# Reading an antibody interface with YcgZ, side chain by side chain

The target is YcgZ from *Pantoea*: MRQNGLPPSGKTSSLAHYFSQIDHPHQLETLGRIAVEILRENKPVSRRIICLKLIGYLEKATCEEDALHYRELLAMLFSQ

The starting antibody Fv is: VH: QITLKESGPTLVKPTQTLTLTCTFSGFSFSSAGAIVSWIRQPPGKALEWLASIYSYAPPKYNPSLKSRLTVTKDTSKNQVVLTMTNMDPVDTATYYCARADFFDLAYWGQGTLVTVSS VL: DIQMTQSPSSLSTSVGDRVTITCRASQDVYYYLAWYQQKPGKAPKLLIRDADDLGSGVASRFSGSGSGTDFTFTISSLQPEDVATYFCQQDGKKPYTFGQGTKLEIK

In silico complex, binder last:
């Protein structure tokens, strides 16, 4: 059933585990932007694709505050 | 092309410390997103995850072995080193290093058999 | 730790047959489940990630399904080169744990 770029059934709901710990406005904003970017690319919003986006942002970060922000979000996805 | 190779002693006596080196090419810890994991497999038994080391985070260890394990990296040499203290015959296994594609182990070394005996 | 239990522990069948192997997790691992193939004396090879996502360069006769605690790995038509041991692995919660393996042979 997961063909032609549609999000897989059930895979997005598994992210609720990670999102339940997100309460800072800046974290919500970053993850929201990432989710929209993924959906615009016609890709599933999944743990792996979110990691790819965060790695890309971390590689482009020009200040330590942004780099720390992206590393903290990545750490949430790898904490489990 | 990503490759990894394990090196170190193949015979260790009980109570000694094992040191294994993973030498790799095709990626570097200077890039964000690099992950190397250590896994072992006792003869005829299941694989066991030992540790993972990241370019962007502290290493993570299997809790059952954490007091005995240390993983370090040398970015300039493209190497990761596993140290495991107080070896016992039950630790006899093939030891692998692998590059993770985030969570799954996409590229594996050939493995090195380490025998722990008197 | 999350215990991974595979069934059956061994299987002998004929070329062209459909092969089904199951993996059960002791706790919910969502869809964070990979399948590996291991031939004697070789390192494991990743076949399937995230329960159903076929690895790069992996033959289309291999497939996976399931979520939560119950997962299935299928070879639609067994080929001679598929003789190996197959492992599941959960990568949703540390420590990442593997099933004990299923040894597949041809009659």
């Amino acid at each position: 059933m997961r063909q032609n770029g549609l999000p897989p059934s059930g895979k997005t709901s598994s992210l609720a585990h990670y999102f339940s710990q997100i309460d800072h406005p800046h974290q919500l904003e970053t993850l929201g932007r990432i989710a929209v970017e993924i959906l615009r690319e016609n890709k599933p919003v999944s743990r792996r694709i979110i990691c790819l986006k965060l790695i890309g942002y971390l590689e482009k970060a020009t200040c330590e505050e942004d780099a720390l922000h992206y590393r903290e979000l990545l750490a949430m996805l790898f904490s489990q | 092309q990503i490759t990894l190779k394990e090196s170190g002693p193949t015979l260790v006596k009980p109570t000694q410390t094992l040191t294994l080196t993973c030498t790799f090419s095709g990626f570097s810890f200077s890039s964000a997103g690099a992950i190397v994991s250590w896994i072992r497999q006792p003869p005829g038994k299941a694989l066991e995850w030992l540790a993972s080391i990241y370019s962007y985070a502290p290493p993570k260890y299997n809790p059952s072995l954490k007091s005995r394990l240390t993983v370090t990296k040398d970015t300039s040499k493209n190497q990761v080193v596993l140290t495991m203290t107080n070896m016992d015959p039950v630790d006899t296994a093939t030891y692998y290093c692998a590059r993770a594609d985030f969570f799954d182990l996409a590229y594996w070394g050939q493995g090195t058999l380490v025998t722990v005996s008197s | 730790d999350i215990q991974m239990t595979q069934s059956p522990s061994s299987l002998s069948t004929s070329v062209g047959d459909r092969v089904t192997i199951t993996c059960r997790a002791s706790q919910d691992v969502y869809y964070y489940l990979a399948w590996y193939q291991q031939k004697p004396g070789k390192a494991p090879k990743l076949l399937i990630r995230d329960a159903d996502d076929l690895g790069s360069g992996v033959a289309s006769r291999f497939s996976g399904s399931g979520s939560g605690t119950d997962f299935t790995f299928t070879i639609s038509s067994l080929q001679p080169e598929d003789v190996a041991t197959y492992f599941c692995q959960q990568d949703g919660k540390k420590p990442y744990t593997f099933g004990q393996g299923t040894k597949l042979e041809i009659k």

All structures and binding outcomes here are computed predictions, not measurements.

## CDR-H3 and its VL neighbours

The first variant is VH Phe103→Leu/VL Tyr31→Leu (numbering is sequential along each chain, and residues without VH or VL belong to YcgZ). VH Phe103 starts out against Arg47, Cys51 and Phe78, and VL Tyr31 against Lys11 and Ser14. The predicted verdict is sharply reduced binding. No reliable bound arrangement emerges, and the loss cannot be assigned to either change.

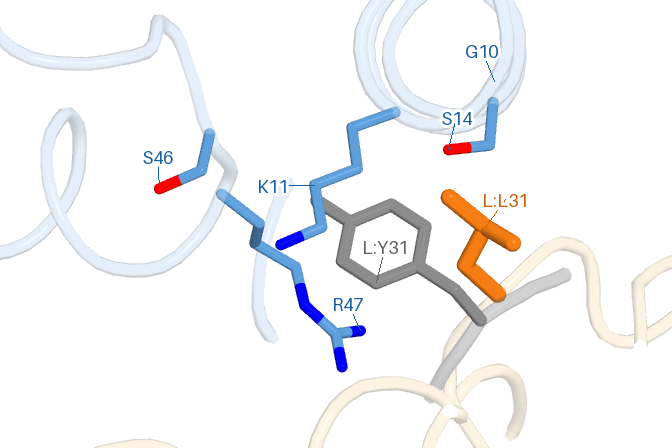
VL Tyr31→Leu near Lys11 and Ser14, with the old side chain gray, the new one orange and target residues blue. Dashes in these pictures mark polar contacts in a single prediction; only those that persist from model to model count as bonds in the text.

VH Phe103→Tyr adds a hydroxyl to the ring touching Arg47, Cys51 and Phe78. Modelled binding worsens greatly, and the Fv cannot be placed with confidence. The site may lack room for an extra polar group.

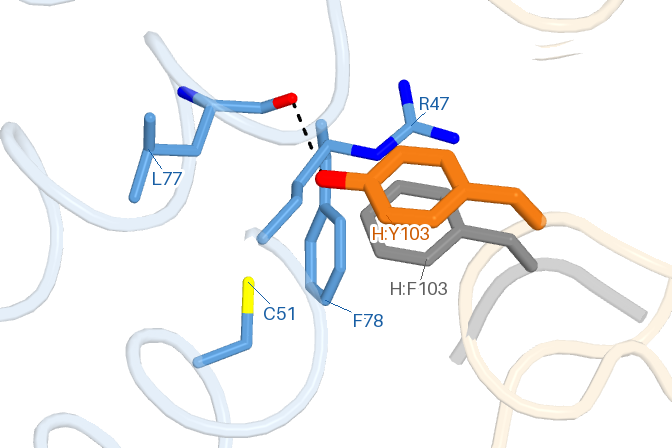
VH Phe103→Tyr among Arg47, Cys51, Leu77 and Phe78.

VH Phe102→Leu/VL Gly92→Ser replaces a ring lying against Cys51, Leu52, Ile55 and Phe78, and a glycine grazing Tyr18, Arg47 and Gln80. Per the model, the pair probably enhances recognition, and it becomes the current lead. The leucine trades Ile55 for Arg48, while the serine stays peripheral. VL Tyr32 also settles against Ser14, and VH Ala32 leaves Ile55. A smaller hydrophobe may seat the loop better, though neither change is tested alone.

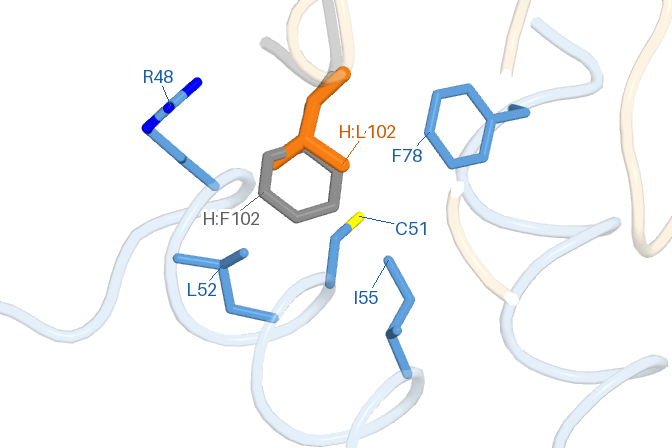
VH Phe102→Leu beside Arg48, Cys51, Leu52, Ile55 and Phe78.

VH Asp101→Tyr alters a residue holding Arg48 through a salt bridge and a backbone hydrogen bond. Set against the current lead, its predicted binding is inferior. The tyrosine rests on Leu52 instead, apparently a poor exchange for those polar interactions.

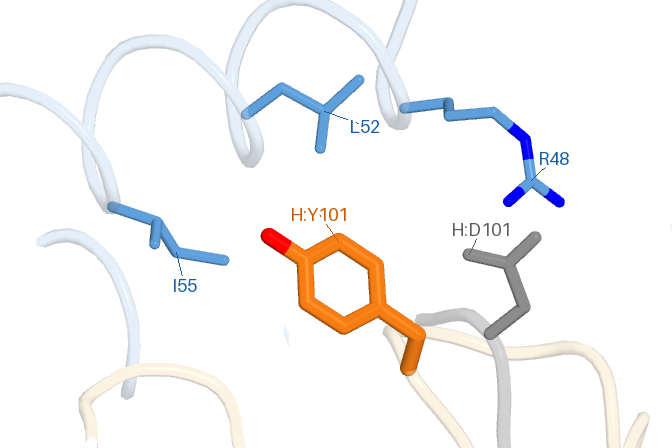
VH Asp101→Tyr near Arg48, Leu52 and Ile55.

VH Leu102→Arg/VL Tyr31→Ile changes the leucine contacting Arg48, Cys51, Leu52 and Phe78, and a tyrosine now touching Pro7 and Lys11. The computed verdict is much weaker binding, with no dependable complex. Arginine would bring positive charge onto a greasy patch beside Arg48, although the VL change may also contribute.

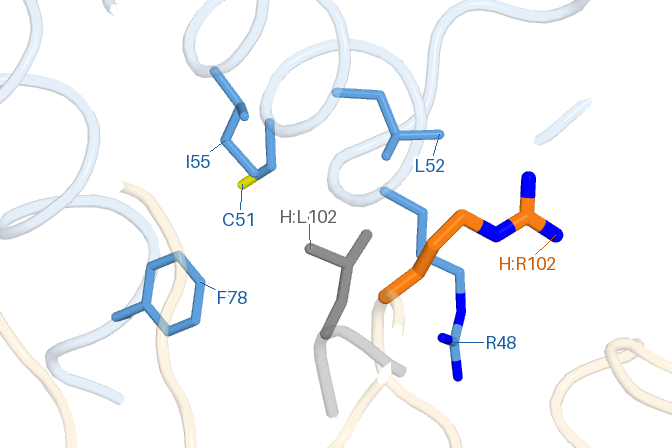
VH Leu102→Arg with Arg48, Cys51, Leu52 and Phe78.

VH Leu102→Asp/VL Asp52→Tyr replaces the same leucine, along with an aspartate that pairs with Arg2 in the current lead. Predicted binding falls steeply, and the docking is uncertain. Burying a carboxylate against Leu52 and Phe78 is probably costly even with Arg48 nearby, and removing the Arg2 salt bridge could add to that cost.

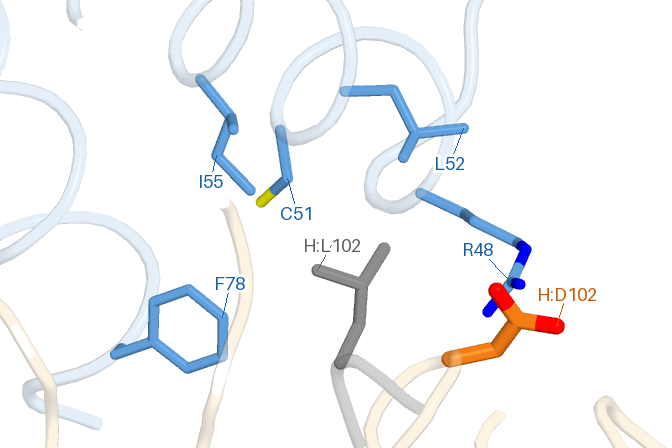
VH Leu102→Asp, overlaid on the earlier design's pose, near Arg48, Leu52 and Phe78.

VH Phe103→Gln/VL Tyr30→Thr exchanges the ring on Arg47, Cys51 and Phe78 and another on Ser13 and Ser14. The model suggests severely impaired recognition and offers no convincing placement. Polar glutamine is likely a poor substitute for a flat hydrophobic face, but its effect cannot be separated from the threonine's.

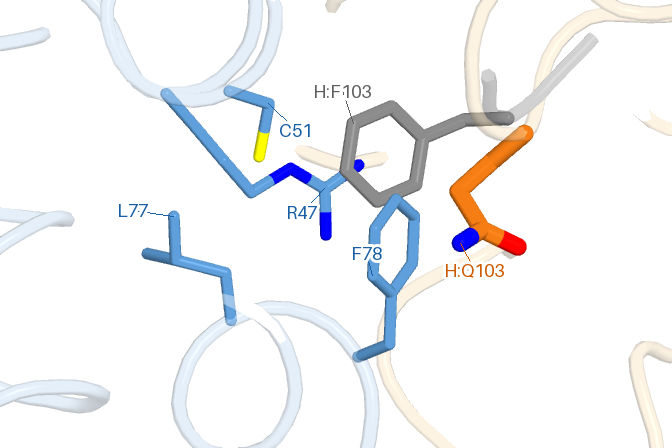
VH Phe103→Gln beside Arg47, Cys51, Leu77 and Phe78.

## CDR-H1 and CDR-L1

VH Gly33→Ile/VH Ile35→Val changes a glycine that just brushes Ile55 and an isoleucine resting on Phe78. Compared with the current lead, predicted binding is poorer. The new isoleucine reaches Ile55 and the valine keeps Phe78, but VH Ala32 loses Leu58. Added bulk may displace the loop, or the shorter valine may fit less snugly.

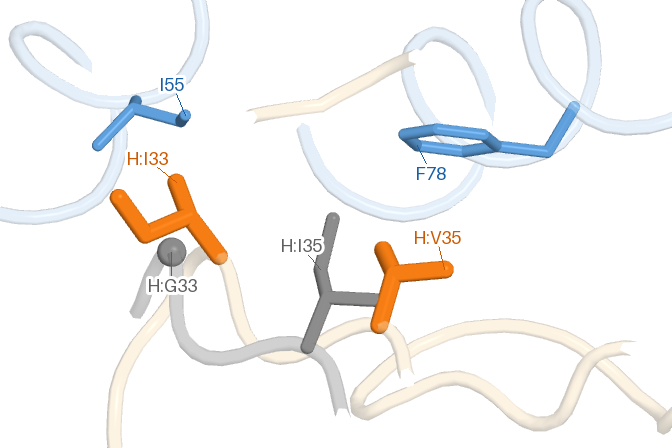
VH Gly33→Ile/VH Ile35→Val with Ile55 and Phe78.

VL Tyr30→Phe removes the hydroxyl from the ring lying along Ser13 and Ser14. The verdict is essentially unchanged predicted binding, and the current lead keeps its tyrosine. Phenylalanine touches Ser14 and His17, suggesting that the ring can serve here without the hydroxyl.

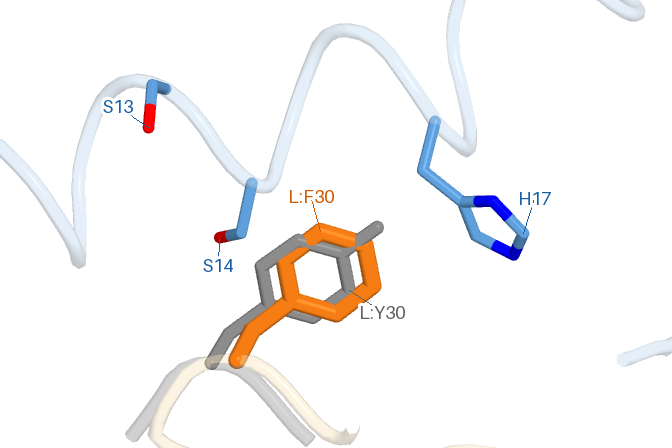
VL Tyr30→Phe near Ser13, Ser14 and His17.

VL Tyr32→Trp enlarges a residue that hydrogen-bonds to Ser14 and nestles against Ser14, Tyr18 and Arg47. Computed binding worsens. Tryptophan retains Tyr18 and Arg47 but loses Ser14, so this tyrosine probably matters for its hydrogen bond as well as its aromatic surface.

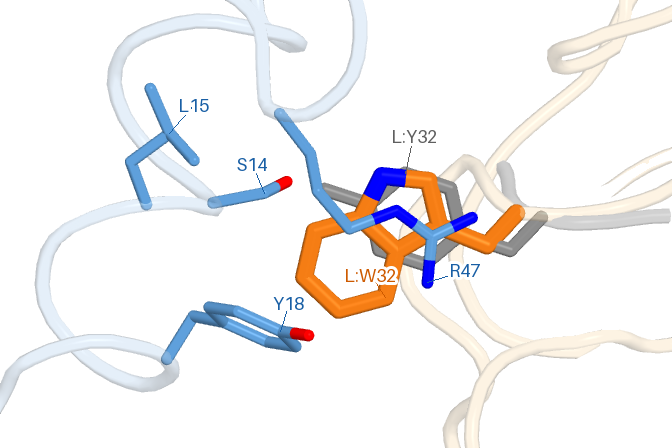
VL Tyr32→Trp among Ser14, Leu15, Tyr18 and Arg47.

VH Ala32→Ile extends a small side chain touching Leu58 and Glu59. Per the model, this probably impairs recognition. Isoleucine keeps both neighbours and adds Ile55, so the contacts alone do not explain the decline.

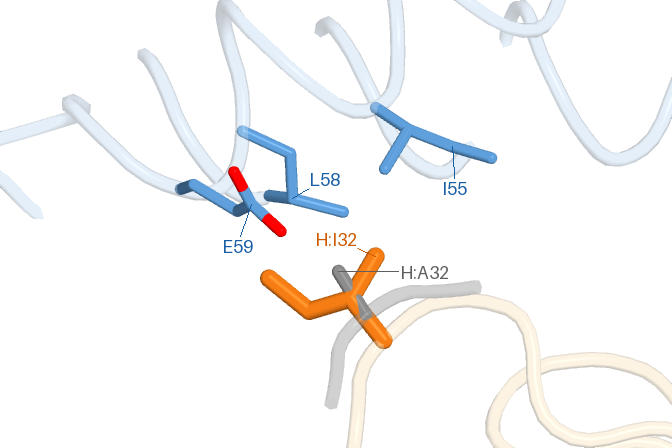
VH Ala32→Ile beside Ile55, Leu58 and Glu59.

## Around Arg47 and Arg48

Next is VL Asp91→Asn/VL Lys94→Leu. The aspartate makes a salt bridge and a backbone hydrogen bond with Arg47. The lysine hydrogen-bonds to the Phe78 backbone and lies against Gln80, pairing with it backbone to backbone. Predicted binding is superior, and this variant becomes the current lead.

Asparagine keeps only the backbone bond, and leucine merely skims Phe78 and Gln80. Elsewhere, VL Ser92 gains a hydrogen bond to Tyr18, VH Phe103 reaches Arg48 and VH Tyr56 reaches Leu58, while VH Asp101 loses its salt bridge. The benefit may come from this wider resettling, with neither change earning sole credit.

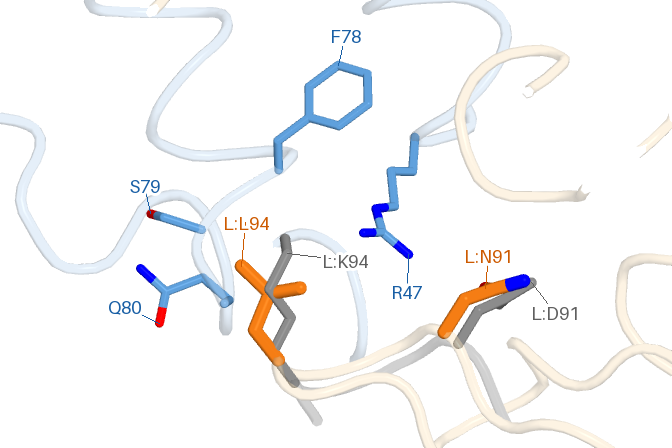
VL Asp91→Asn/VL Lys94→Leu with Arg47, Phe78, Ser79 and Gln80.

VL Tyr30→Phe/VL Asp50→Arg alters a ring now on Ser14 and His17 and an aspartate now salt-bridged to Arg48. The modelled verdict is greatly reduced binding, without a trustworthy complex. Since the phenylalanine was tolerated earlier, the likelier cause is the charge reversal, which would turn attraction to Arg48 into repulsion.

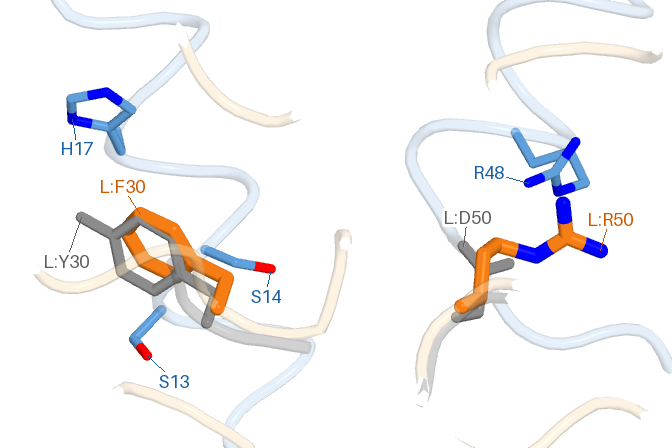
VL Tyr30→Phe/VL Asp50→Arg, overlaid on the earlier design's pose, near Ser14, His17 and Arg48.

VH Asp101→His/VH Phe103→Glu changes the residue with a backbone hydrogen bond to Arg48 and the ring contacting Arg47, Arg48, Cys51 and Phe78. Expected binding is far worse, and no clear binding mode appears. Nearby arginines may not compensate for placing glutamate against Cys51 and Phe78, though the histidine could share the blame.

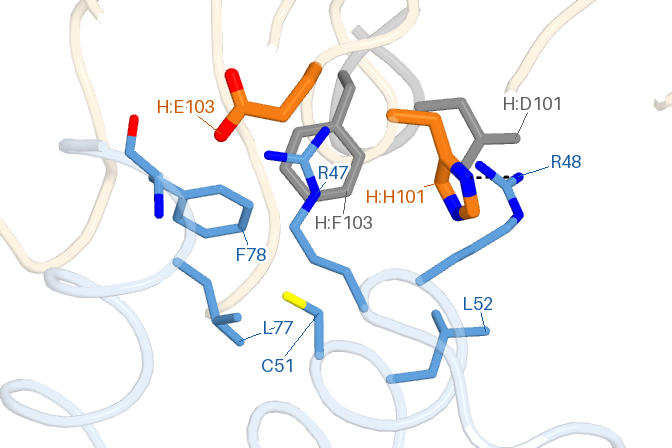
VH Asp101→His/VH Phe103→Glu among Arg47, Arg48, Cys51 and Phe78.

VH Phe103→Ile swaps that same ring for a branched hydrophobe. The model points to heavily impaired recognition. Isoleucine holds Arg47 and Phe78 but misses Arg48 and Cys51. VL Asn91 gains a hydrogen bond to Arg47, while VL Ser92 loses its bond to Tyr18. Hydrophobicity alone seems insufficient without phenylalanine's reach and flat shape.

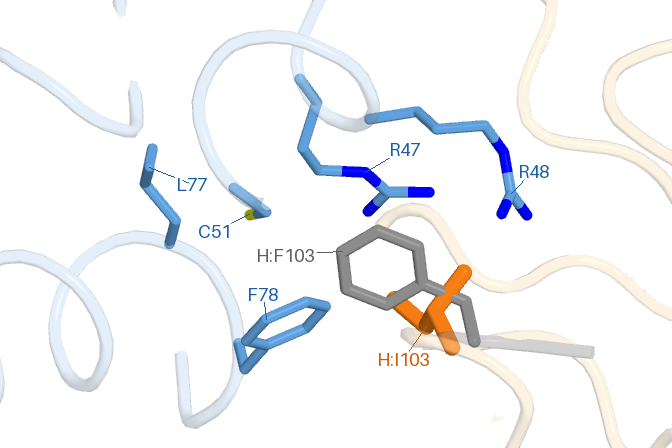
VH Phe103→Ile beside Arg47, Arg48, Cys51 and Phe78.

## CDR-H2 and the helix bearing Leu74

VH Tyr56→Phe takes the hydroxyl off a ring touching Leu58, Arg71, Leu74 and Phe78. Against the current lead, its predicted binding is better, and the change is kept. The ring exchanges Leu58 for Ala75, while VL Leu94 gains contact with Ser79 and a backbone-to-backbone hydrogen bond with Gln80. A plain phenyl ring plausibly suits this largely nonpolar surface.

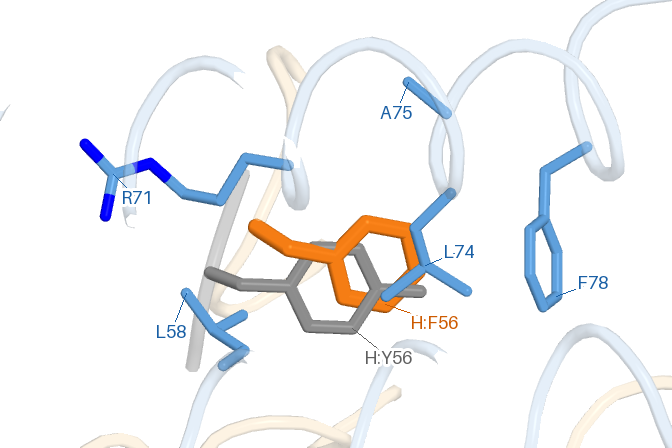
VH Tyr56→Phe with Leu58, Arg71, Leu74, Ala75 and Phe78.

## The whole interface

The best design overall carries VH Tyr56→Phe/VH Phe102→Leu/VL Asp91→Asn/VL Gly92→Ser/VL Lys94→Leu. It is predicted to bind far better than the starting Fv, with a confidently modelled interface.

Its sequence is: VH: QITLKESGPTLVKPTQTLTLTCTFSGFSFSSAGAIVSWIRQPPGKALEWLASIYSFAPPKYNPSLKSRLTVTKDTSKNQVVLTMTNMDPVDTATYYCARADLFDLAYWGQGTLVTVSS VL: DIQMTQSPSSLSTSVGDRVTITCRASQDVYYYLAWYQQKPGKAPKLLIRDADDLGSGVASRFSGSGSGTDFTFTISSLQPEDVATYFCQQNSKLPYTFGQGTKLEIK

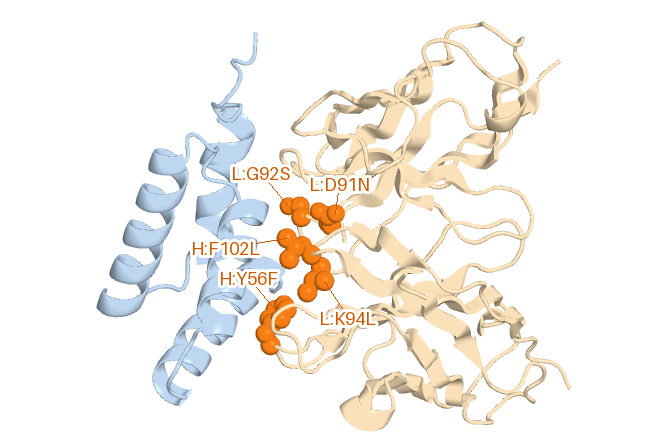
The final complex, with YcgZ pale blue, the Fv pale orange and side chains that differ from the start as orange spheres.

The predictions favor well-fitted nonpolar side chains around Cys51, Leu52, Leu74 and Phe78. That means phenylalanine at VH 103, where even tyrosine or isoleucine costs heavily, and phenylalanine at VH 56. Leucine does well at VH 102, at least alongside VL Ser92. Across the interface, VL 32 prefers a tyrosine bonded to Ser14, while VL 30 accepts tyrosine or phenylalanine.

Near Arg48, the models favor keeping aspartate at VH 101 and probably VL 50, and VH Asp104 also forms a salt bridge there in the final complex. Not every charge is needed, since the neutral VL Asn91 and Leu94 pair outperforms the charged original. The predictions argue against extra bulk at VH 32 and, on the less direct evidence of paired changes, against charge at VH 102 or 103 and a positive side chain at VL 50.